A nanobody against a periplasmic divalent cation tolerance protein

The starting design is a nanobody that sits on its target, a periplasmic divalent cation tolerance protein, mainly through CDR3, with CDR2 alongside. Every structure and outcome here reflects how a prediction model sees the interface, and none was measured in a lab.

Target: MSDTMMLVHTTFPDAATAKAVARELVEARFAACANVMAPCQSIYHWQDGIAEDPEVPVLFKTAIPLTDRLCARLTALHPYDVPVIEHWIAHAAPPAIAWVHASTGA

Starting nanobody: QVQLQESGGGLVQAGGSLRLSCAASGSSIKRYDMGWYRQAPGKQRELVAHSNIVGATYYADSVKGRFTISRDNAKNTVYLQMNSLKPEDTAVYYCNARRLYRGNHYTDYWGQGTQVTVSS

Predicted structure:
Amino acid sequence: MSDTMMLVHTTFPDAATAKAVARELVEARFAACANVMAPCQSIYHWQDGIAEDPEVPVLFKTAIPLTDRLCARLTALHPYDVPVIEHWIAHAAPPAIAWVHASTGA
Amino acid sequence: QVQLQESGGGLVQAGGSLRLSCAASGSSIKRYDMGWYRQAPGKQRELVAHSNIVGATYYADSVKGRFTISRDNAKNTVYLQMNSLKPEDTAVYYCNARRLYRGNHYTDYWGQGTQVTVSS
């Protein structure tokens, strides 16, 4: 599908870690772009209760064929014991798709 | 479960240098945030230097420019190079390994400490 790209999302414990991982992955061309976002408040099950703490979301934009490689490298670099790393297909205008492919060499 | 053993403490004159070592066993330091803390008599334990698993470092303002934390993953060892030592650096220095599970959930592992005494 020539109008699609992959979005890959995860959260980090702090901005310094998010930025370091995002920079490495873009420099190595696993992704065309990483949006290091404002902190969010995460609410989740932990042991027998509900935990609440701030996290820093990062959204990566990459070419479809790079999905597995990006997710594997993210897992290797991620500070959490079991990080949650999600991905989904997005549609975008042809110039944006072309830019993603040129930026990643896909 | 990681176990930590500090070494390299001792008596040193003001202006001198020491290098502390923290040898880890039972687990690889690659998956831990590693840190050095210190505690002087009658004071709370304070963070001195920290190195996270992605290589970012942090230093307390009182030691910036004088102290350097480093890792040797092959030797499973963390170092604290302490230069330009002052009497106020006198404390027991503790190595810390922090395993981060998610968010603010972590487990700290501590060494037994090594005494650093800086004389004038």

Numbering runs sequentially along each chain, with no antibody scheme. In CDR2, N52 hydrogen-bonds to target T17, I53 rests on target P79, and V54 lies against target T17 and A20. CDR3 residues 99 to 101 gather around D81 in a target loop, while 102 to 105 cover the target's aromatic Y44, W46 and Y80 and acidic D53 and E55. Each candidate is made from the best design so far and compared with it, and only improvements are carried forward.

The first candidate is R31->K + Y101->R. R31, in CDR1, only grazes target A76, H78 and Y80, while Y101 lies against target W46 and D81 and pairs with the D81 backbone. Predicted binding is about the same, so the starting design stays. K31 hydrogen-bonds to the backbone of target T75 and H78. R101 keeps the packing but trades the backbone bond for a salt bridge with D81, so gains and losses may cancel.

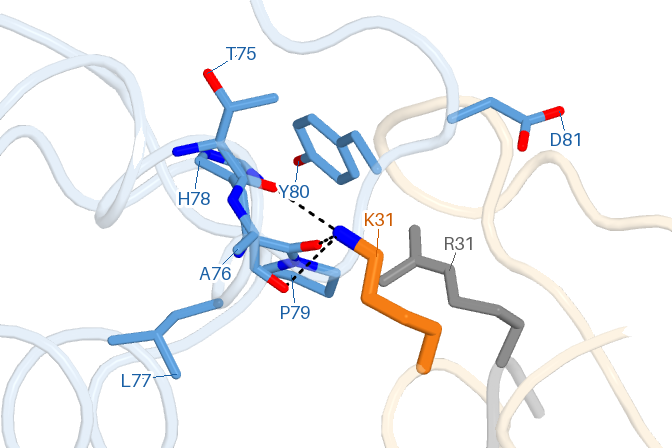
R31->K beside target residues T75 to D81, with the old side chain gray, the new one orange and the target blue. These views use one predicted model apiece and draw its polar contacts as dashes; the text follows the consensus of the predictions, so the two can differ.

Next comes R31->S + L100->H + Y101->E. R31 is peripheral, but L100 contacts target P13 and Y80, Y101 contacts target W46, and both pair with the backbone of target D81. The candidate is a poorer predicted binder and cannot be placed reliably. Plausibly histidine is too polar for the leucine's site, or glutamate is repelled by D81.

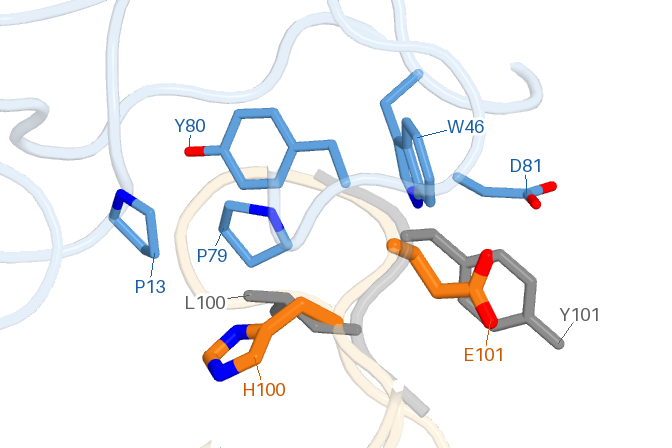
L100->H + Y101->E near target P13, W46, Y80 and D81.

R31->Y + R102->H + H105->T changes the lightly engaged R31 and two well-connected residues. R102 lies on target Y44 and Y80 and forms a salt bridge with E55, while H105 packs against and hydrogen-bonds to target Y44 and W46. The mutations are predicted to weaken binding. No trustworthy pose emerges, though the shorter side chains may leave the aromatic patch poorly covered.

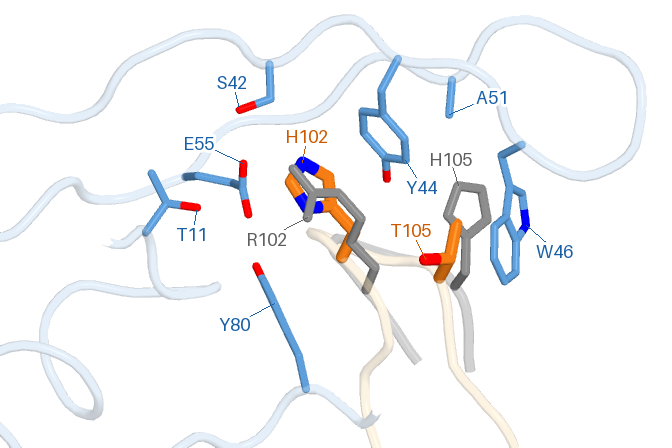
R102->H + H105->T near target Y44, W46, E55 and Y80.

In N52->P + N104->Y, the first asparagine hydrogen-bonds to target T17, and the second has a backbone hydrogen bond to target D53. The pair is predicted to destabilize the complex, and the pose is uncertain. Proline cannot replace the amide's bond and may distort CDR2, but the bulky tyrosine could also be responsible.

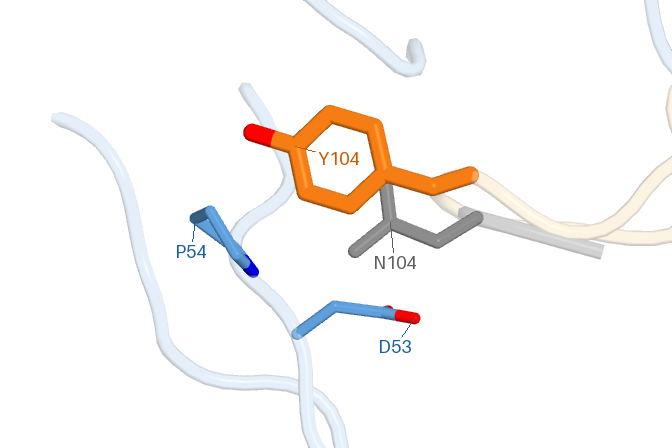
N104->Y beside target D53 and P54.

A56->V alters a CDR2 residue with no consistent target contact. It is predicted to strengthen binding and becomes the best design so far. V56 reaches target A16, and the neighboring V54 gains target V21. The extra methyl groups probably close a gap against this nonpolar stretch of helix.

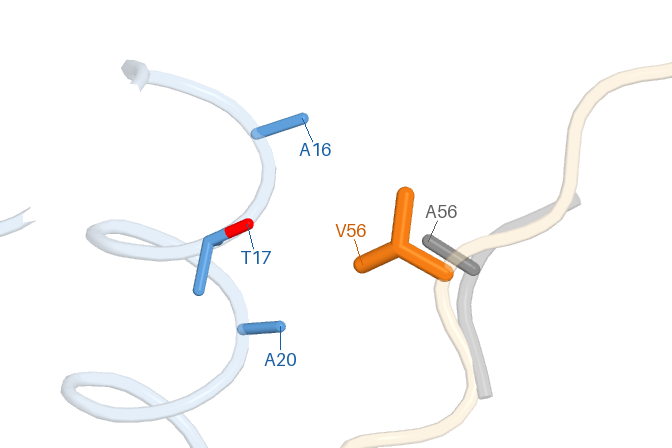
A56->V beside target A16, T17 and A20.

With V56 in place, I53->Y replaces the isoleucine resting on target P79. The result is a poorer predicted binder. Y53 contacts target H78 and P79 and hydrogen-bonds to the L77 backbone, yet V54 loses target V21. The ring may make its own contacts at the price of pushing its neighbor off the helix.

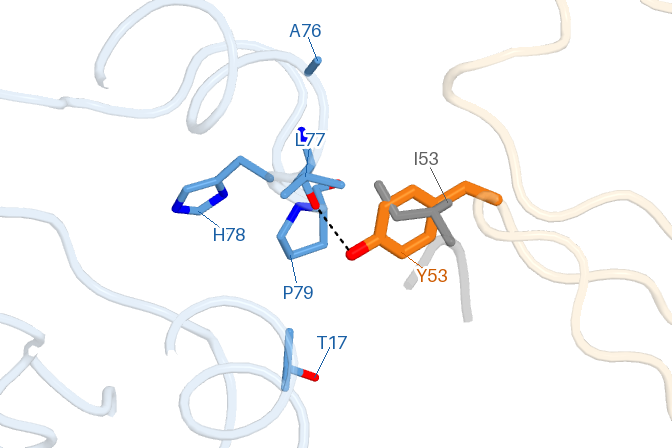
I53->Y near target L77, H78 and P79.

N52->T + I53->L + Y101->L changes the residues that meet target T17, P79, and W46 with D81, respectively. Together they are predicted to weaken binding. L53 still covers P79, L101 keeps W46 and the D81 backbone bond, and R102 gains W46, but T52 has no lasting contact. Losing the T17 bond is a reasonable suspect, although L101 also gives up packing against D81.

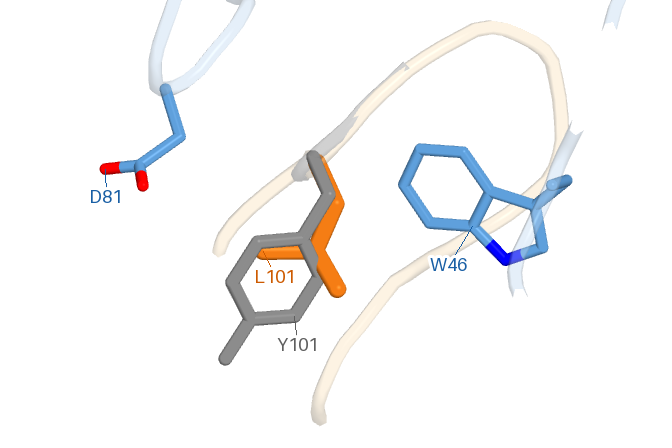
Y101->L beside target W46 and D81.

V56->W + G103->W replaces the valine on target A16 and the glycine whose backbone bonds to target Y80. This is a far poorer predicted binder, with no dependable pose. Both residues lie close to the target, so one or both sites probably lack room for an indole.

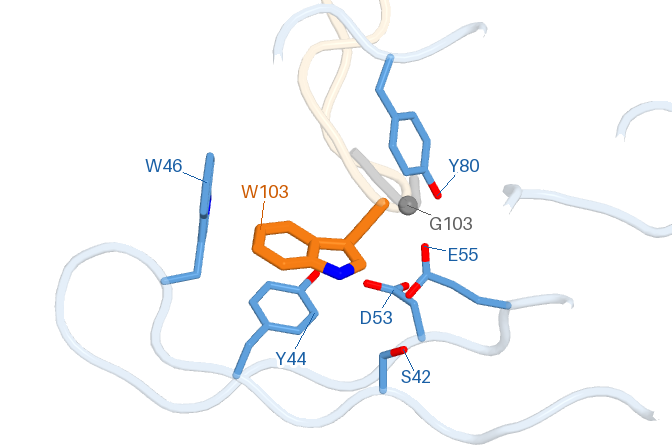
G103->W near target Y44, W46, D53 and Y80.

G103->E changes only that glycine, the backbone partner of target Y80. It is predicted to destabilize the complex. E103 contacts target P13 and D53 instead of bonding to Y80. L100 loses target P79, and R102 exchanges target Y80 for W46. A long acidic side chain beside an aspartate likely shifts the loop.

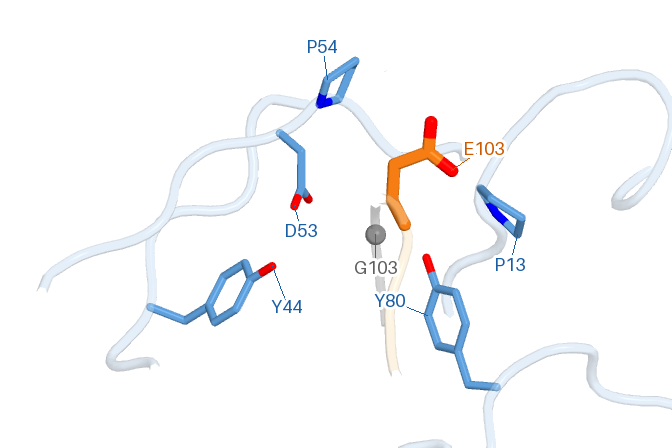
G103->E near target P13, D53 and Y80.

Y101->H puts a smaller ring where tyrosine contacts target W46 and D81 and pairs with the latter's backbone. Predicted binding is essentially unchanged, and the mutation is not kept. H101 touches both residues and hydrogen-bonds to D81. R102 gains target W46 while R99 loses its salt bridge to target D81, perhaps an even exchange.

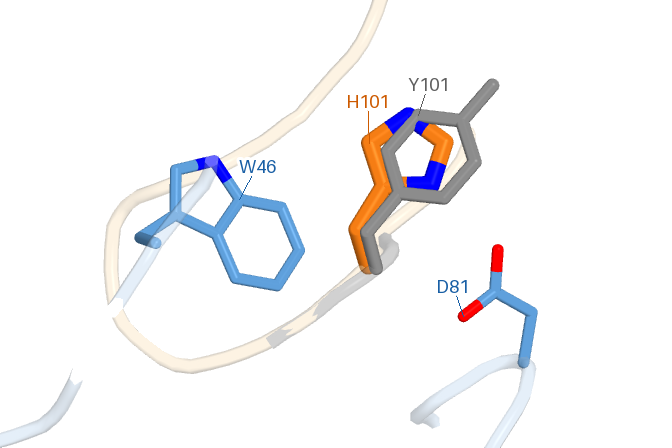
Y101->H beside target W46 and D81.

The next candidate is L100->I + G103->S + N104->S. At this stage L100 covers target P13, P79 and Y80, G103 bonds to target Y80, and N104 just brushes target D53. It is a comparable predicted binder and is set aside. I100 retains only Y80 and its backbone bond to target D81, but both serines hydrogen-bond to D53. Small hydroxyl groups suit a carboxylate and may offset the lost packing.

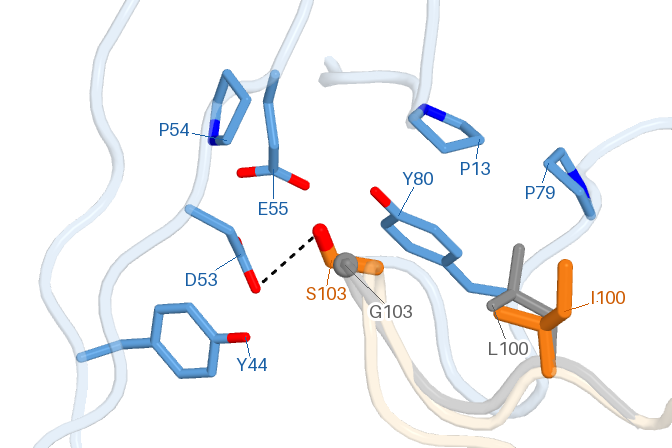
L100->I + G103->S near target P13, D53, P79 and Y80.

V54->L + V56->G + R102->N involves both loops. V54 now sits on target V21 and L77, V56 on target A16, and R102 on target Y44 and Y80, with its charge paired to E55. The combination is predicted to weaken binding greatly. Without a credible pose the cause is open, but glycine removes the side chain that reached A16, and asparagine cannot form the salt bridge.

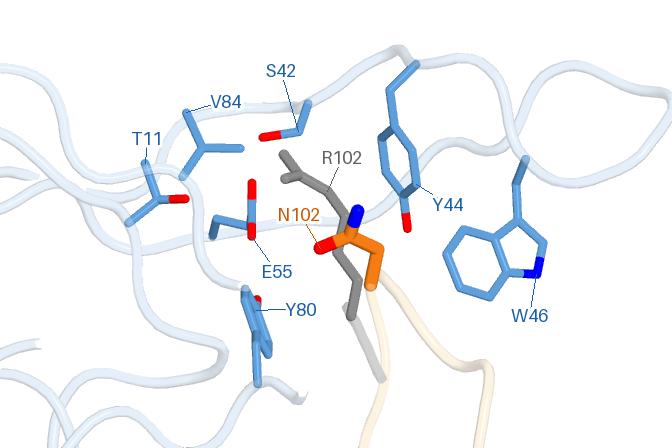
R102->N near target Y44, E55 and Y80, with the variant laid onto the earlier design's pose.

V54->T swaps a methyl for a hydroxyl in the side chain touching target V21 and L77. It makes a poorer predicted binder. T54 has no stable contact, and hydrogen bonds disappear from R31 to target Y80, N52 to target T17, and Y101 to target D81. CDR3 picks up other contacts with target Y44 and D81. Since the shape hardly changes, polarity at a greasy site probably unsettles the pose.

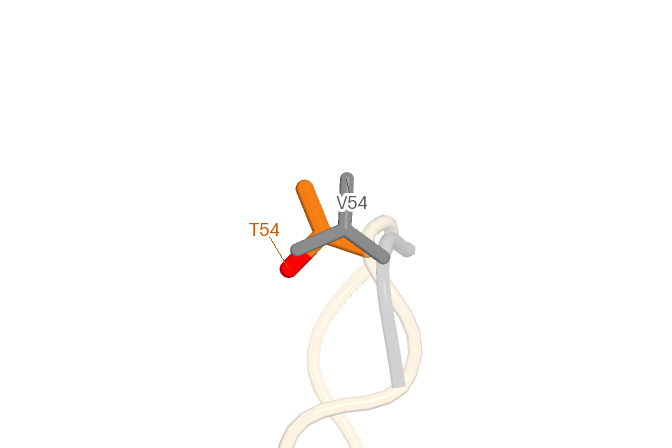
V54->T, with the old binder laid onto the new pose and no target residue close enough to draw.

R99->Y + R102->Y replaces the arginines that form salt bridges with target D81 and E55, the second also lying on target Y44 and Y80. The pair is predicted to stabilize the complex and joins V56 in the best design so far. Y99 packs against D81 and hydrogen-bonds to it. Y102 spans target Y44, W46, E55 and Y80 and hydrogen-bonds to E55. Tyrosine seems to satisfy the acids while offering a ring to the aromatic patch, though neither mutation is tested alone.

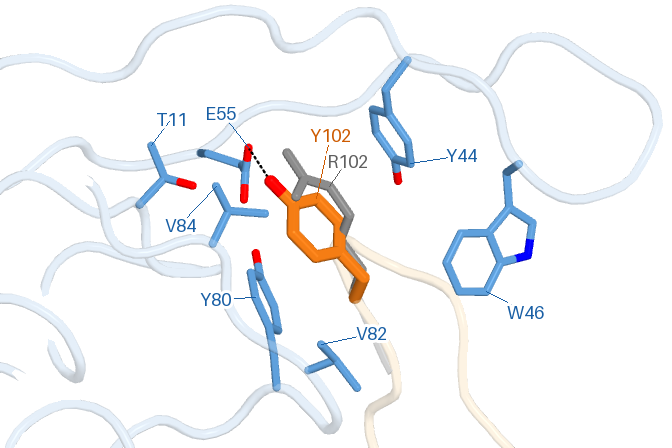
R102->Y among target Y44, W46, E55 and Y80.

L100->W enlarges the residue seated on target P13, P79 and Y80. It is predicted to weaken binding. W100 keeps the backbone bond to target D81 but none of that packing, which suggests the indole cannot fit where leucine does.

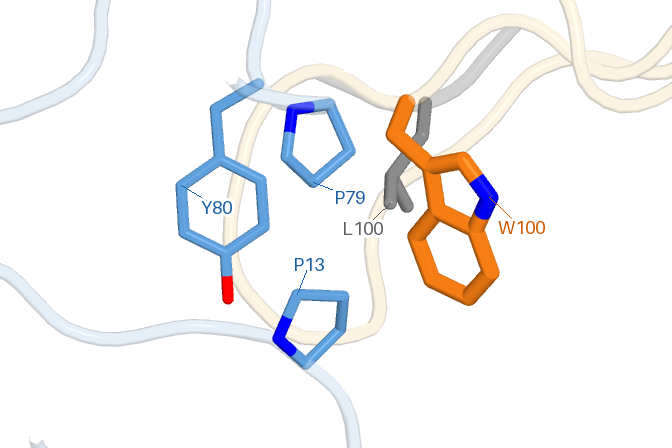
L100->W near target P13, P79 and Y80.

In D33->I + I53->L + Y101->L, D33 of CDR1 has no regular target contact, I53 touches target P79, and Y101 touches target W46 and D81. This is a better predicted binder, and all three mutations are carried forward. L53 covers target L77 as well as P79, V54 regains L77, and L101 holds W46 and the D81 backbone. I33 still makes no steady contact, so contacts cannot explain any part it plays. The same leucines fared worse alongside N52->T, so their companions or the background apparently matter.

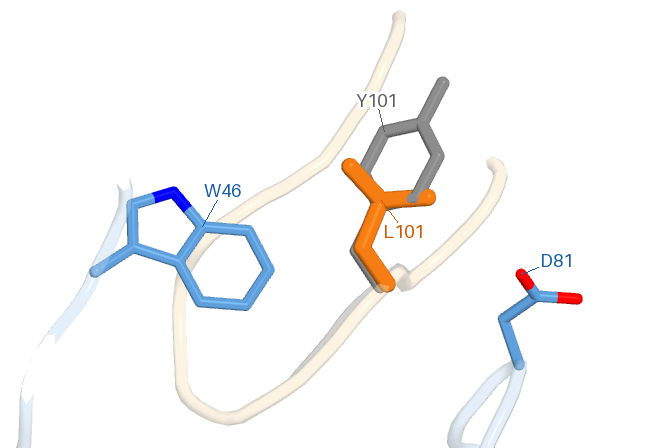
Y101->L beside target W46 and D81.

L53->F + Y102->D + N104->Y alters the leucine on target L77 and P79, the tyrosine in the aromatic patch, and the asparagine now resting on target D53. The set is predicted to destabilize the complex severely, and no convincing pose is found. Aspartate removes the ring and would put a negative charge near target E55, while the new rings elsewhere may add crowding.

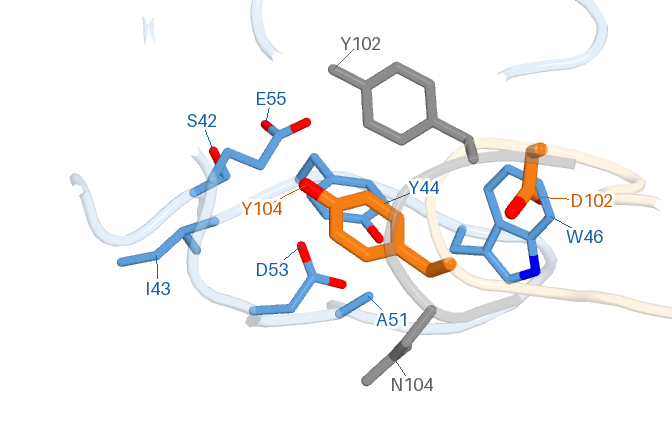
Y102->D + N104->Y near target Y44, W46, D53 and E55, with the variant laid onto the earlier design's pose.

L100->F + Y102->H changes the leucine on target P13, P79 and Y80 and the tyrosine on target Y44, W46, E55 and Y80. The candidate is a much poorer predicted binder. F100, like tryptophan, keeps only the backbone bond to target D81. H102 holds the aromatic contacts but loses E55, and L53 slips off target L77. Both mutations may contribute.

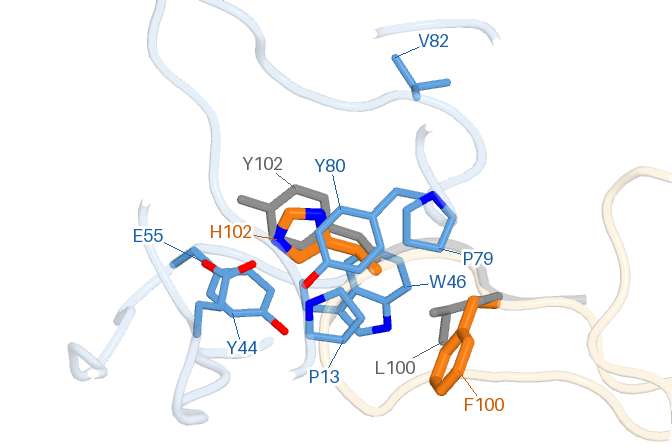
L100->F + Y102->H near target P13, Y44, W46, E55 and Y80.

V56->A + Y99->R restores two starting residues, where valine touches target A16 and tyrosine packs against and bonds to target D81. This is predicted to weaken binding sharply. R99 recovers its salt bridge, but A56 no longer reaches the target. N52 loses target T17, L53 loses target L77, and V54 moves from target V21 to A20. That loosening fits a role for V56 in seating CDR2, although the arginine may share the blame.

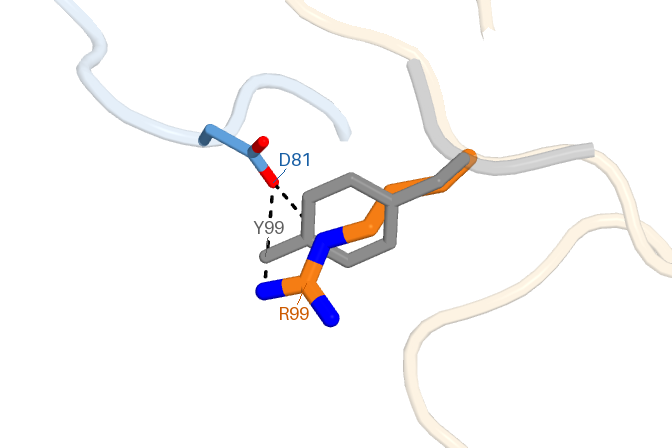
Y99->R beside target D81.

The best design overall carries D33->I + I53->L + A56->V + R99->Y + Y101->L + R102->Y. It is a far better predicted binder than the start, with a moderately confident modelled interface.

Final nanobody: QVQLQESGGGLVQAGGSLRLSCAASGSSIKRYIMGWYRQAPGKQRELVAHSNLVGVTYYADSVKGRFTISRDNAKNTVYLQMNSLKPEDTAVYYCNARYLLYGNHYTDYWGQGTQVTVSS

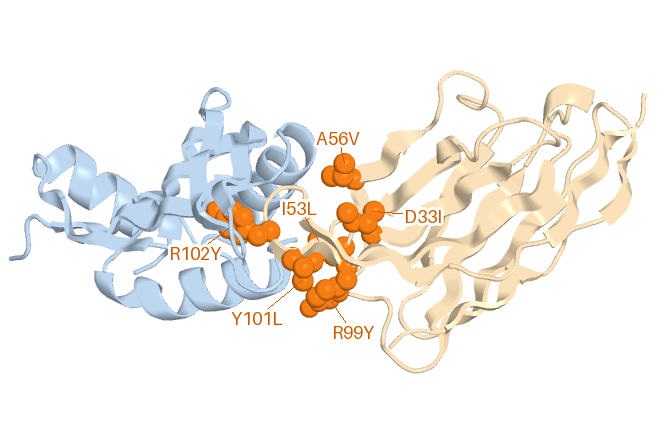
The final complex, with the target pale blue, the binder pale orange and side chains that differ from the start as orange spheres.

Against this target, the predictions favor a CDR2 with medium-sized aliphatic side chains: L53 on target L77 and P79, V54 on target V21 and L77, and V56 on target A16, the only gain traced to a single mutation. Hydrogen bonds flank this packing, from N52 to target T17 and from R31 in CDR1 to the backbone of target H78 and Y80.

In CDR3 they favor tyrosines at 99 and 102, bonding to target D81 and E55, with Y102 and H105 covering target Y44 and W46. Leucine fits best at 100, against target P13, P79 and Y80. Position 101 is more forgiving, and in the best design it joins 100 in pairing with the backbone of target D81. Small residues suit 103 and 104. The predictions argue against large rings at 53 or 100, a polar side chain at 54 and glutamate at 103. Less certainly, because the mutations came in groups, they also disfavor replacing N52, acids at 101 or 102, and bulky rings at 56, 103 or 104.